Side-chain swaps in a nanobody against a TNase-like domain-containing protein

The target, a TNase-like domain-containing protein: MYTYNAQIVDVYDGDTVTAIVDLGFHVQIEIKLRLLGINTPEINSTDSAKAKMARDYLRKLTLNQKVEIQTFKDKAEKYGRYLAIIYIKDQYGNKENVNQMMLNSGYAKEYL

The starting nanobody: EVQLVESGGGLVQAGGSLRLSCVASGINVSTNGIAWYRQPPGNERDWVATIYRTIVVYADSVKGRFTVSRDNAKNTLYLQMNSLEPEDTATYYCWDPKNDIWGQGTLVTVSS

This is the structural model for those sequences.
Amino acid sequence: MYTYNAQIVDVYDGDTVTAIVDLGFHVQIEIKLRLLGINTPEINSTDSAKAKMARDYLRKLTLNQKVEIQTFKDKAEKYGRYLAIIYIKDQYGNKENVNQMMLNSGYAKEYL
Amino acid sequence: EVQLVESGGGLVQAGGSLRLSCVASGINVSTNGIAWYRQPPGNERDWVATIYRTIVVYADSVKGRFTVSRDNAKNTLYLQMNSLEPEDTATYYCWDPKNDIWGQGTLVTVSS
């Protein structure tokens, strides 16, 4: 289990983001992350309105924000993709799980 | 059965304020994600704000002017609208994305 400070710099859809991840020692990488355990409609699908709603919600929560991420290796890592849980802080300083927020707010569905 | 009922709409002069209410039943406003949308006359519905737990996100067009709050004892959300402009004229809806339930809406008319 790996936890990093990161900044979200792009939100492609409701379950896929690009982050600048701080690896420590003045080293940063840019990496595309899939949100673990959730699924949203594809932007270019017949359900594009719902896809854009999910994307826009995730953007408002995370885009250009400094966040904490927990990363997981996907067993299909040969495609260079990582899974992540994103945490943001609420107004009281408590961590909120963005993946769970997407699910429980109804913008995303569970993906096992 | 989930039900959402908006109220508090009316006619107001530009620069004025209104507070809308969304009374929920069948869900709990403290644990569910609920959104405010608005539909200007002759246009599609536009996202206004979403509240989930302690986090509220706003559309850029209303940020700084509109505030979402809730009263858990009354199972009610509020949308406080300040510095209203004629462009804010719309039917305002609350929406439960998880159950895909909309209220019937409340009309806000902002005169110049």
């Amino acid at each position: 289990m790996y936890t990093y400070n990161a900044q979200i710099v792009d939100v492609y859809d409701g379950d896929t983001v690009t982050a600048i991840v701080d690896l420590g020692f003045h080293v940063q990488i840019e990496i595309k992350l899939r949100l673990l355990g959730i699924n949203t409609p594809e932007i270019n699908s017949t359900d594009s309105a719902k896809a854009k709603m999910a994307r826009d919600y995730l953007r408002k929560l995370t885009l250009n924000q400094k966040v904490e991420i927990q990363t997981f290796k996907d067993k299909a890592e040969k495609y260079g993709r990582y899974l992540a849980i994103i945490y943001i802080k609420d107004q009281y300083g408590n961590k909120e799980n963005v993946n769970q927020m997407m699910l429980n707010s109804g913008y995303a569905k569970e993906y096992l | 059965e989930v039900q959402l009922v908006e109220s508090g709409g009316g006619l107001v002069q530009a620069g004025g304020s209104l507070r809308l209410s969304c009374v929920a039943s069948g869900i709990n406003v403290s644990t569910n994600g609920i959104a405010w949308y608005r539909q200007p006359p002759g246009n599609e519905r536009d996202w206004v704000a979403t509240i989930y737990r302690t986090i509220v996100v706003y559309a850029d067009s209303v940020k700084g002017r509109f505030t979402v709050s809730r009263d858990n004892a009354k199972n009610t959300l509020y949308l406080q609208m300040n510095s209203l402009e004629p462009e804010d004229t719309a039917t305002y809806y609350c929406w439960d994305p998880k159950n895909d339930i909309w209220g019937q809406g409340t009309l806000v008319t902002v005169s110049s």

The target's site is mostly helical, with Lys50, Met53, Tyr57, Lys60 and Leu61 in one stretch and Met101, Asn104 and Ser105 in another. Strand residue Glu96 and loop residues Gly106 and Tyr107 complete it. Every structure and binding outcome here comes from computation, not measurement.

Numbering is sequential along each chain, with no antibody scheme applied. Swaps are always in the binder, and each design is built on and compared with the parent sequence, the best so far.

1. Q: The binder's Tyr52, in CDR2, lies against target Met101 and Asn104 and hydrogen-bonds to the latter. Is predicted binding diminished in the Y52S variant?
A: No, it is greatly enhanced. Ser52 sits against target Asn104 and Ser105. The binder's Gly33 gains a backbone-to-backbone hydrogen bond with Asn104, and its Arg53 now rests on that residue, giving up a salt bridge to target Glu96. Removing the ring probably lets the two backbones meet. Y52S enters the parent sequence.

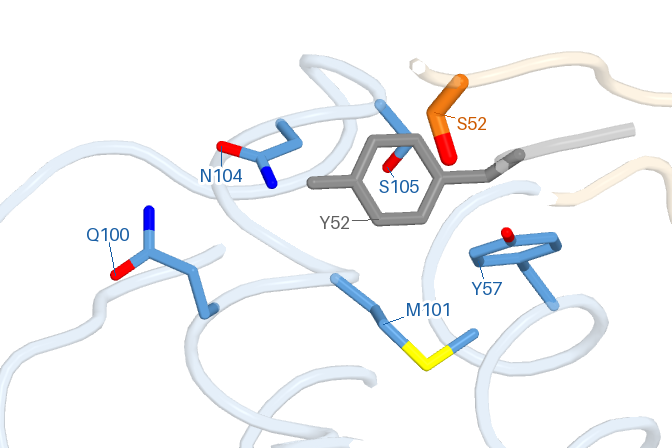
Y52S beside target Met101, Asn104 and Ser105, with the old side chain gray, the new one orange and target residues blue. Throughout, dashed lines are the polar contacts of just the one model drawn; the text counts only contacts that most of the models share.

2. Q: Binder Thr50, in CDR2, contacts target Tyr57 and Tyr107, hydrogen-bonding to the latter, while Pro97 in CDR3 rests on target Gly106 and Tyr107. True or false: T50V with P97T would cost the binder some predicted binding.
A: True, a great deal is lost. No reliable bound arrangement emerges. Losing threonine's hydroxyl or proline's rigid ring could be responsible, and the pair cannot tell us which.

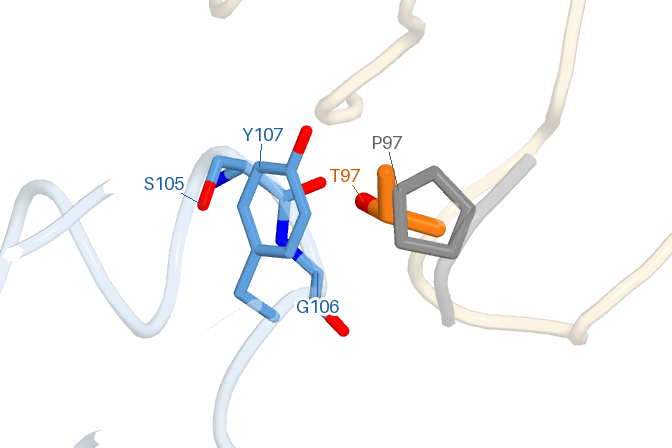
P97T laid onto the parent's pose, near target Gly106 and Tyr107.

3. Q: Binder Gly33, in CDR1, bonds to the backbone of target Asn104, and Pro97 meets the target's Gly106–Tyr107 loop. Do G33Y and P97L make this a better binder in the prediction?
A: No, a far worse one, which cannot be placed on the target with any certainty. Tyrosine may crowd the spot where the backbones meet, or leucine may loosen CDR3.

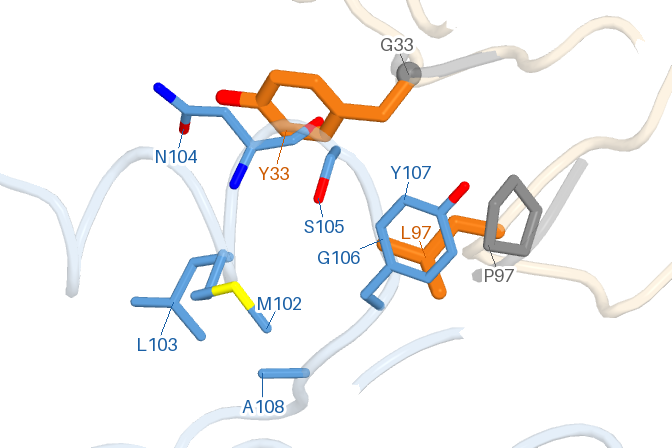
P97L and G33Y laid onto the parent's pose, along target Asn104 to Tyr107.

4. Q: Binder Ile55, in CDR2, touches target Glu96 and Met101, and Trp95 in CDR3 spans target Lys50, Met53 and Tyr107. In which direction do I55V and W95F push predicted binding?
A: Upward. Val55 only grazes its neighbors, and Phe95 keeps just Met53. Target Tyr107 trades its hydrogen bond with binder Thr50 for one with framework Tyr37, and the backbone of binder Tyr58 bonds to target Lys60. The smaller side chains may let the binder settle differently, though neither can be credited alone. Both join Y52S in the parent sequence.

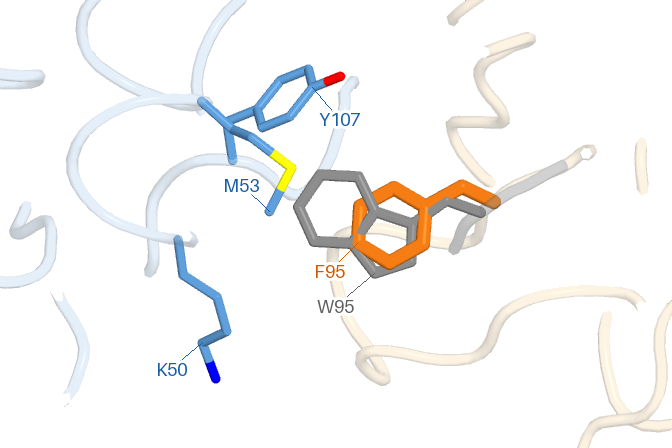
W95F beside target Lys50, Met53 and Tyr107.

5. Q: Binder Tyr58, in CDR2, bonds through its backbone to target Lys60, and Phe95 leans on target Met53. Describe the change in predicted affinity resulting from Y58N with F95W.
A: Predicted affinity falls. Asn58 hardly reaches Lys60. Trp95 regains target Tyr107, whose hydrogen bond switches from binder Tyr37 back to Thr50. This suggests that ring size at 95 decides Tyr107's partner, but either swap could cause the decline.

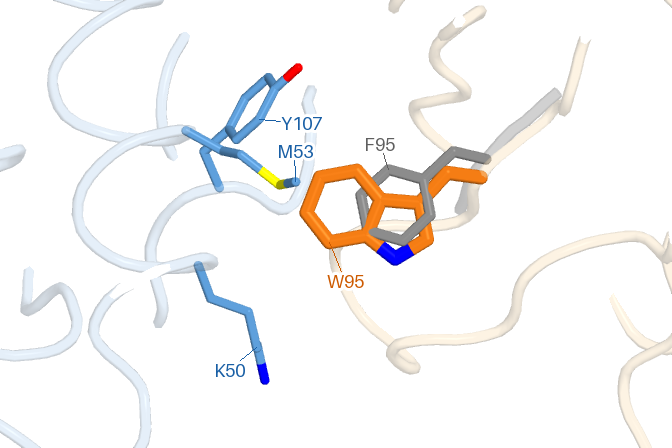
F95W beside target Lys50, Met53 and Tyr107.

6. Q: The binder's Val57, in CDR2, nestles among the target's Tyr57, Lys60 and Leu61. Is predicted binding diminished in the V57N variant?
A: Yes, severely, and no dependable complex is found. An aromatic ring, a leucine and the hydrocarbon stem of a lysine make a greasy patch, where a polar amide would probably shed water without finding hydrogen-bond partners.

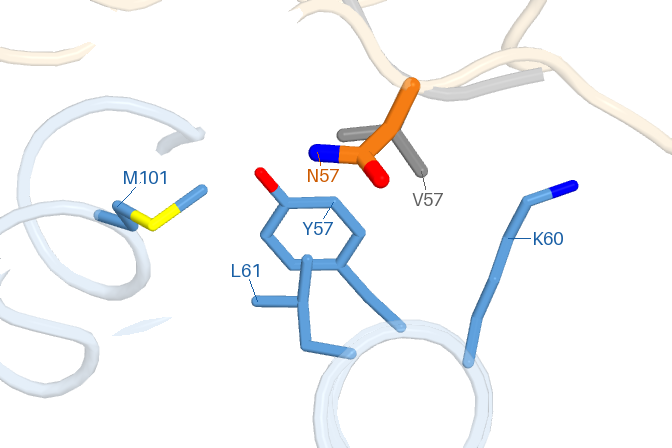
V57N among target Tyr57, Lys60 and Leu61.

7. Q: Binder Gly33 bonds to the backbone of target Asn104, and Ser52 touches target Asn104 and Ser105. True or false: G33H with S52Y would cost the binder some predicted binding.
A: True, the loss is large, and the binder's position becomes uncertain. Two rings replace two tiny residues beside Asn104, so crowding is a likely cause.

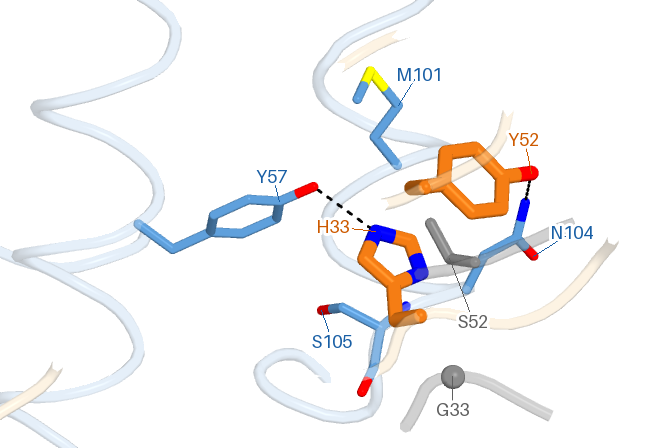
G33H and S52Y near target Met101, Asn104 and Ser105.

8. Q: Binder Thr50 now rests only on target Tyr57. Does T50S make this a better binder, as modelled?
A: No, a worse one. Ser50 still touches Tyr57, and binder Trp102 picks up target Met53, but the backbone bond from binder Tyr58 to target Lys60 disappears. Only a methyl group has gone, so it may help seat CDR2 against the helix.

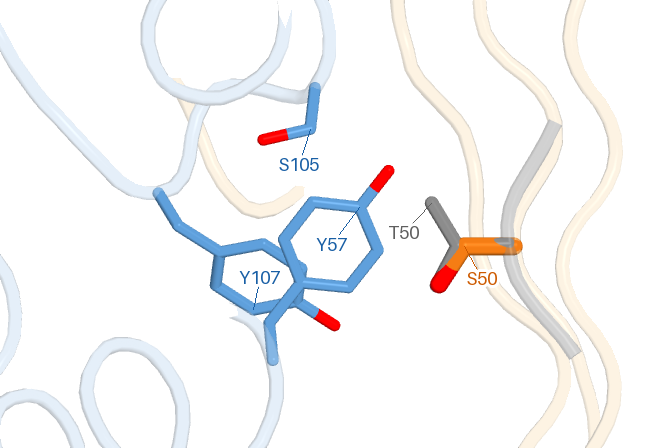
T50S near target Tyr57, Ser105 and Tyr107.

9. Q: Binder Ser52 lies on target Asn104 and Ser105, and Lys98 in CDR3 makes a backbone-to-backbone bond with target Gly106. In which direction do S52N and K98R push predicted binding?
A: Sharply downward. Asn52 adds a hydrogen bond to target Tyr57, Arg98 bonds to the backbone of target Leu103, and binder Thr50 bonds to target Tyr107 again. However, Arg98 now merely touches Gly106, and binder Tyr58 loses its bond to target Lys60. The new bonds apparently do not repay the two lost backbone bonds.

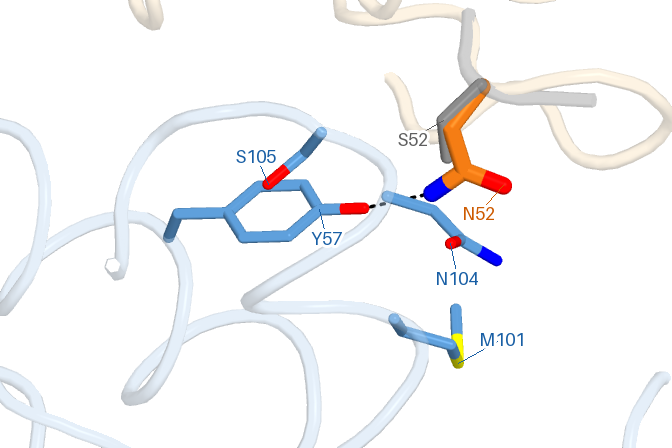
S52N near target Tyr57, Asn104 and Ser105.

10. Q: Again take binder Ser52, against target Asn104 and Ser105, and Lys98, bonded to target Gly106. Describe the change in predicted affinity resulting from S52G with K98L.
A: Predicted affinity drops. Gly52 scarcely touches serine's former partners, while Leu98 keeps the backbone bond and reaches target Lys109. Once more binder Thr50 bonds to target Tyr107 and binder Tyr58 lets go of target Lys60. Glycine may leave a gap, though leucine could share the blame.

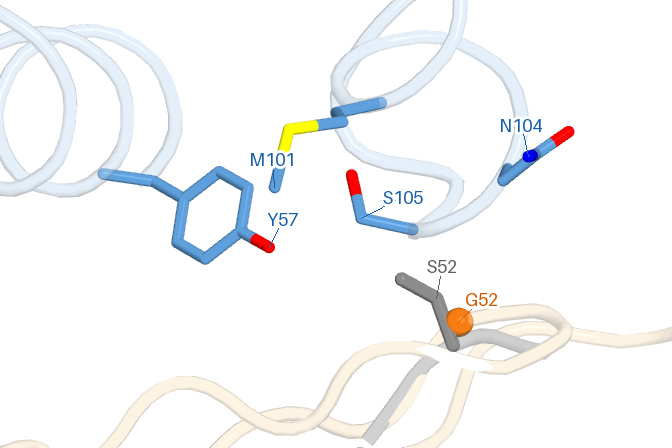
S52G near target Asn104 and Ser105.

11. Q: Binder Thr50 touches target Tyr57, and the backbone of binder Tyr58 holds target Lys60. Is predicted binding diminished in the variant with T50I and Y58K?
A: Yes, greatly. Ile50 spreads across target Tyr57, Ser105 and Tyr107, but binder Ser52 loses Ser105, and Lys58 finds no lasting partner. Isoleucine may wedge the surfaces apart, or the new positive charge may be unwelcome near Lys60.

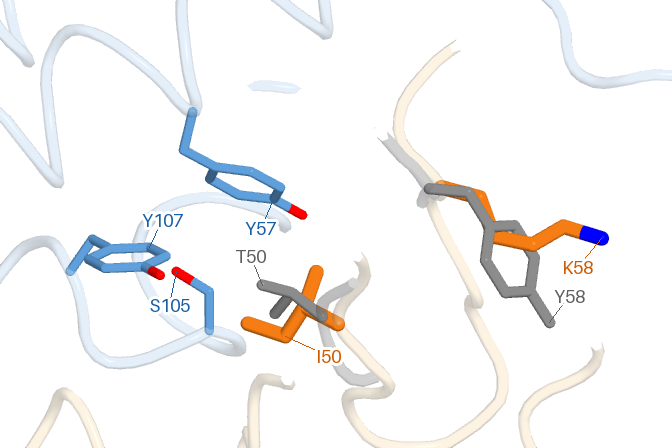
T50I and Y58K, with target Tyr57, Ser105 and Tyr107.

12. Q: Binder Val57 sits among target Tyr57, Lys60 and Leu61, and Pro97 covers target Gly106 and Tyr107. True or false: V57I with P97E would cost the binder some predicted binding.
A: True, much is lost, and no trustworthy placement remains. Isoleucine could overfill valine's space, or glutamate could bury a charge against the loop. The pairing leaves open whether isoleucine alone is tolerated.

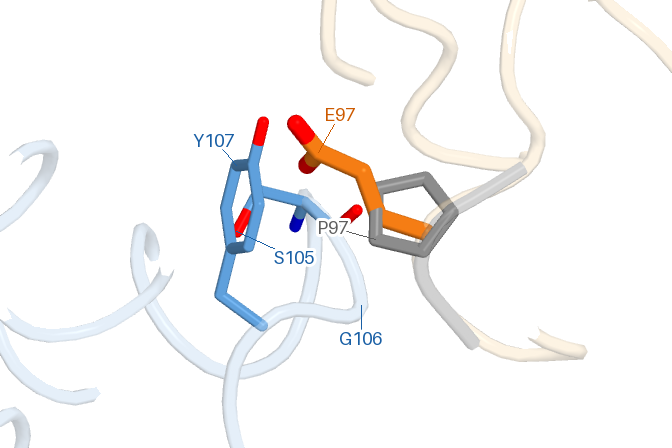
P97E laid onto the parent's pose, near target Gly106 and Tyr107.

13. Q: In CDR2, Thr50 contacts target Tyr57 and Arg53 contacts target Asn104. Are T50Y and R53K expected to make this a better binder?
A: No, a much worse one, without a convincing bound structure. Lysine preserves the charge, so a bulky ring in threonine's place is the likelier culprit, although neither swap is tested alone.

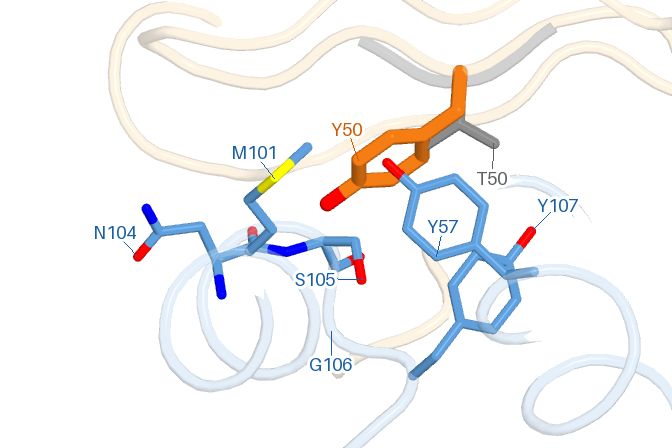
T50Y laid onto the parent's pose, near target Tyr57, Ser105 and Tyr107.

14. Q: Binder Val57 meets target Tyr57, Lys60 and Leu61, and Phe95 meets target Met53. In which direction do V57A and F95V push predicted binding?
A: Steeply downward, with no clear way for the binder to sit. Both swaps stay nonpolar but shrink, probably leaving too little surface against the helix.

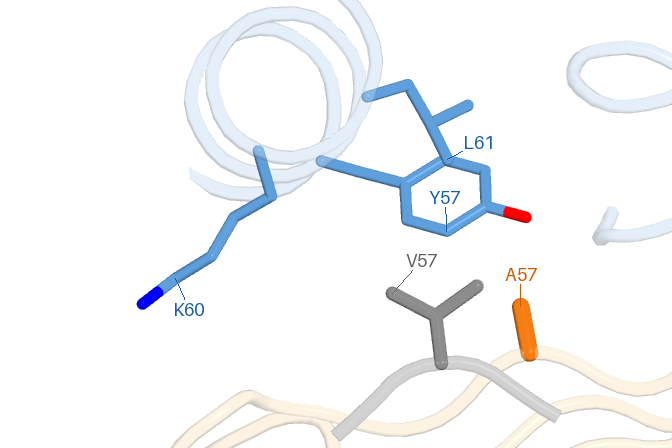
V57A among target Tyr57, Lys60 and Leu61.

15. Q: Binder Val57's neighbors are target Tyr57, Leu61 and the positively charged Lys60. Describe the change in predicted affinity resulting from V57E.
A: Predicted affinity falls a long way, and no credible complex forms. Glutamate could in principle pair with Lys60, but the binder's Asp60 already does. As with asparagine, a polar group seems ill suited to this patch.

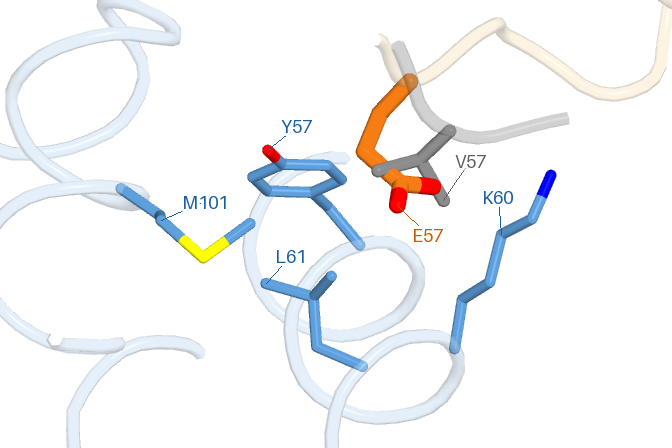
V57E among target Tyr57, Lys60 and Leu61.

16. Q: Binder Ser52 touches target Asn104 and Ser105. Is predicted binding diminished by S52Y alone, now that Val55 and Phe95 are present?
A: Yes, heavily. Tyr52 again covers target Met101 and bonds to Asn104, and binder Arg53 and Thr54 recover their links to target Glu96 and Asp90. But the bonds from binder Gly33 to target Asn104 and from binder Tyr37 to target Tyr107 vanish. This supports the inference that the ring keeps the backbones apart.

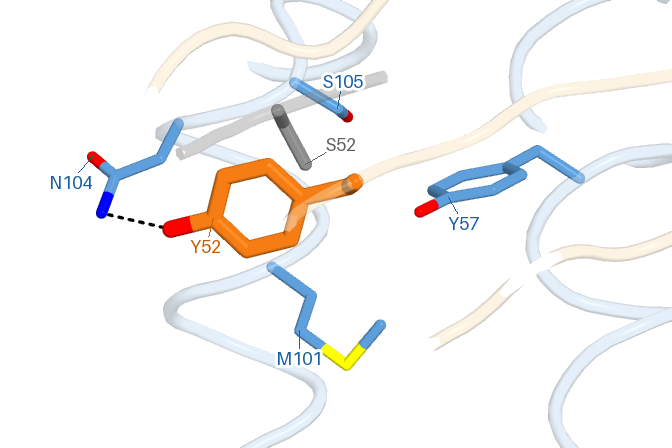
S52Y near target Met101, Asn104 and Ser105.

The best overall is design 4, which carries Y52S, I55V and W95F and is predicted to bind far better than the start, with a confidently modelled interface.

Its sequence: EVQLVESGGGLVQAGGSLRLSCVASGINVSTNGIAWYRQPPGNERDWVATISRTVVVYADSVKGRFTVSRDNAKNTLYLQMNSLEPEDTATYYCFDPKNDIWGQGTLVTVSS

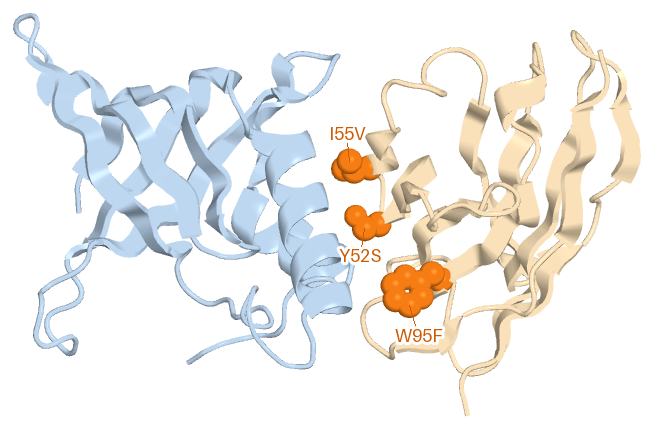
The final complex, target pale blue and binder pale orange, with side chains that differ from the start as orange spheres.

So what does this target want? The predictions favor a close fit secured by backbone hydrogen bonds, from binder Gly33, Tyr58 and Lys98 to target Asn104, Lys60 and Gly106 respectively. The clearest side-chain preferences are a small serine at 52, threonine over serine at 50, and nonpolar valine at 57 against the target's Tyr57, Lys60 and Leu61.

The predictions also favor phenylalanine at 95 on target Met53, valine at 55, glycine at 33 and proline at 97, though these were changed only in pairs. Framework Tyr37 and Trp47 lie along the target's helix, with Tyr37 also bonding to target Tyr107, while binder Asp60 and Asp100 form salt bridges to target Lys60 and Lys50. These four were never swapped.

The predictions disfavor a ring at 52 and a polar or charged group at 57, and probably bulk at 33 or 50. An added contact is no guarantee of progress here, since several designs gain side-chain contacts, give up a backbone bond and are predicted to bind less well.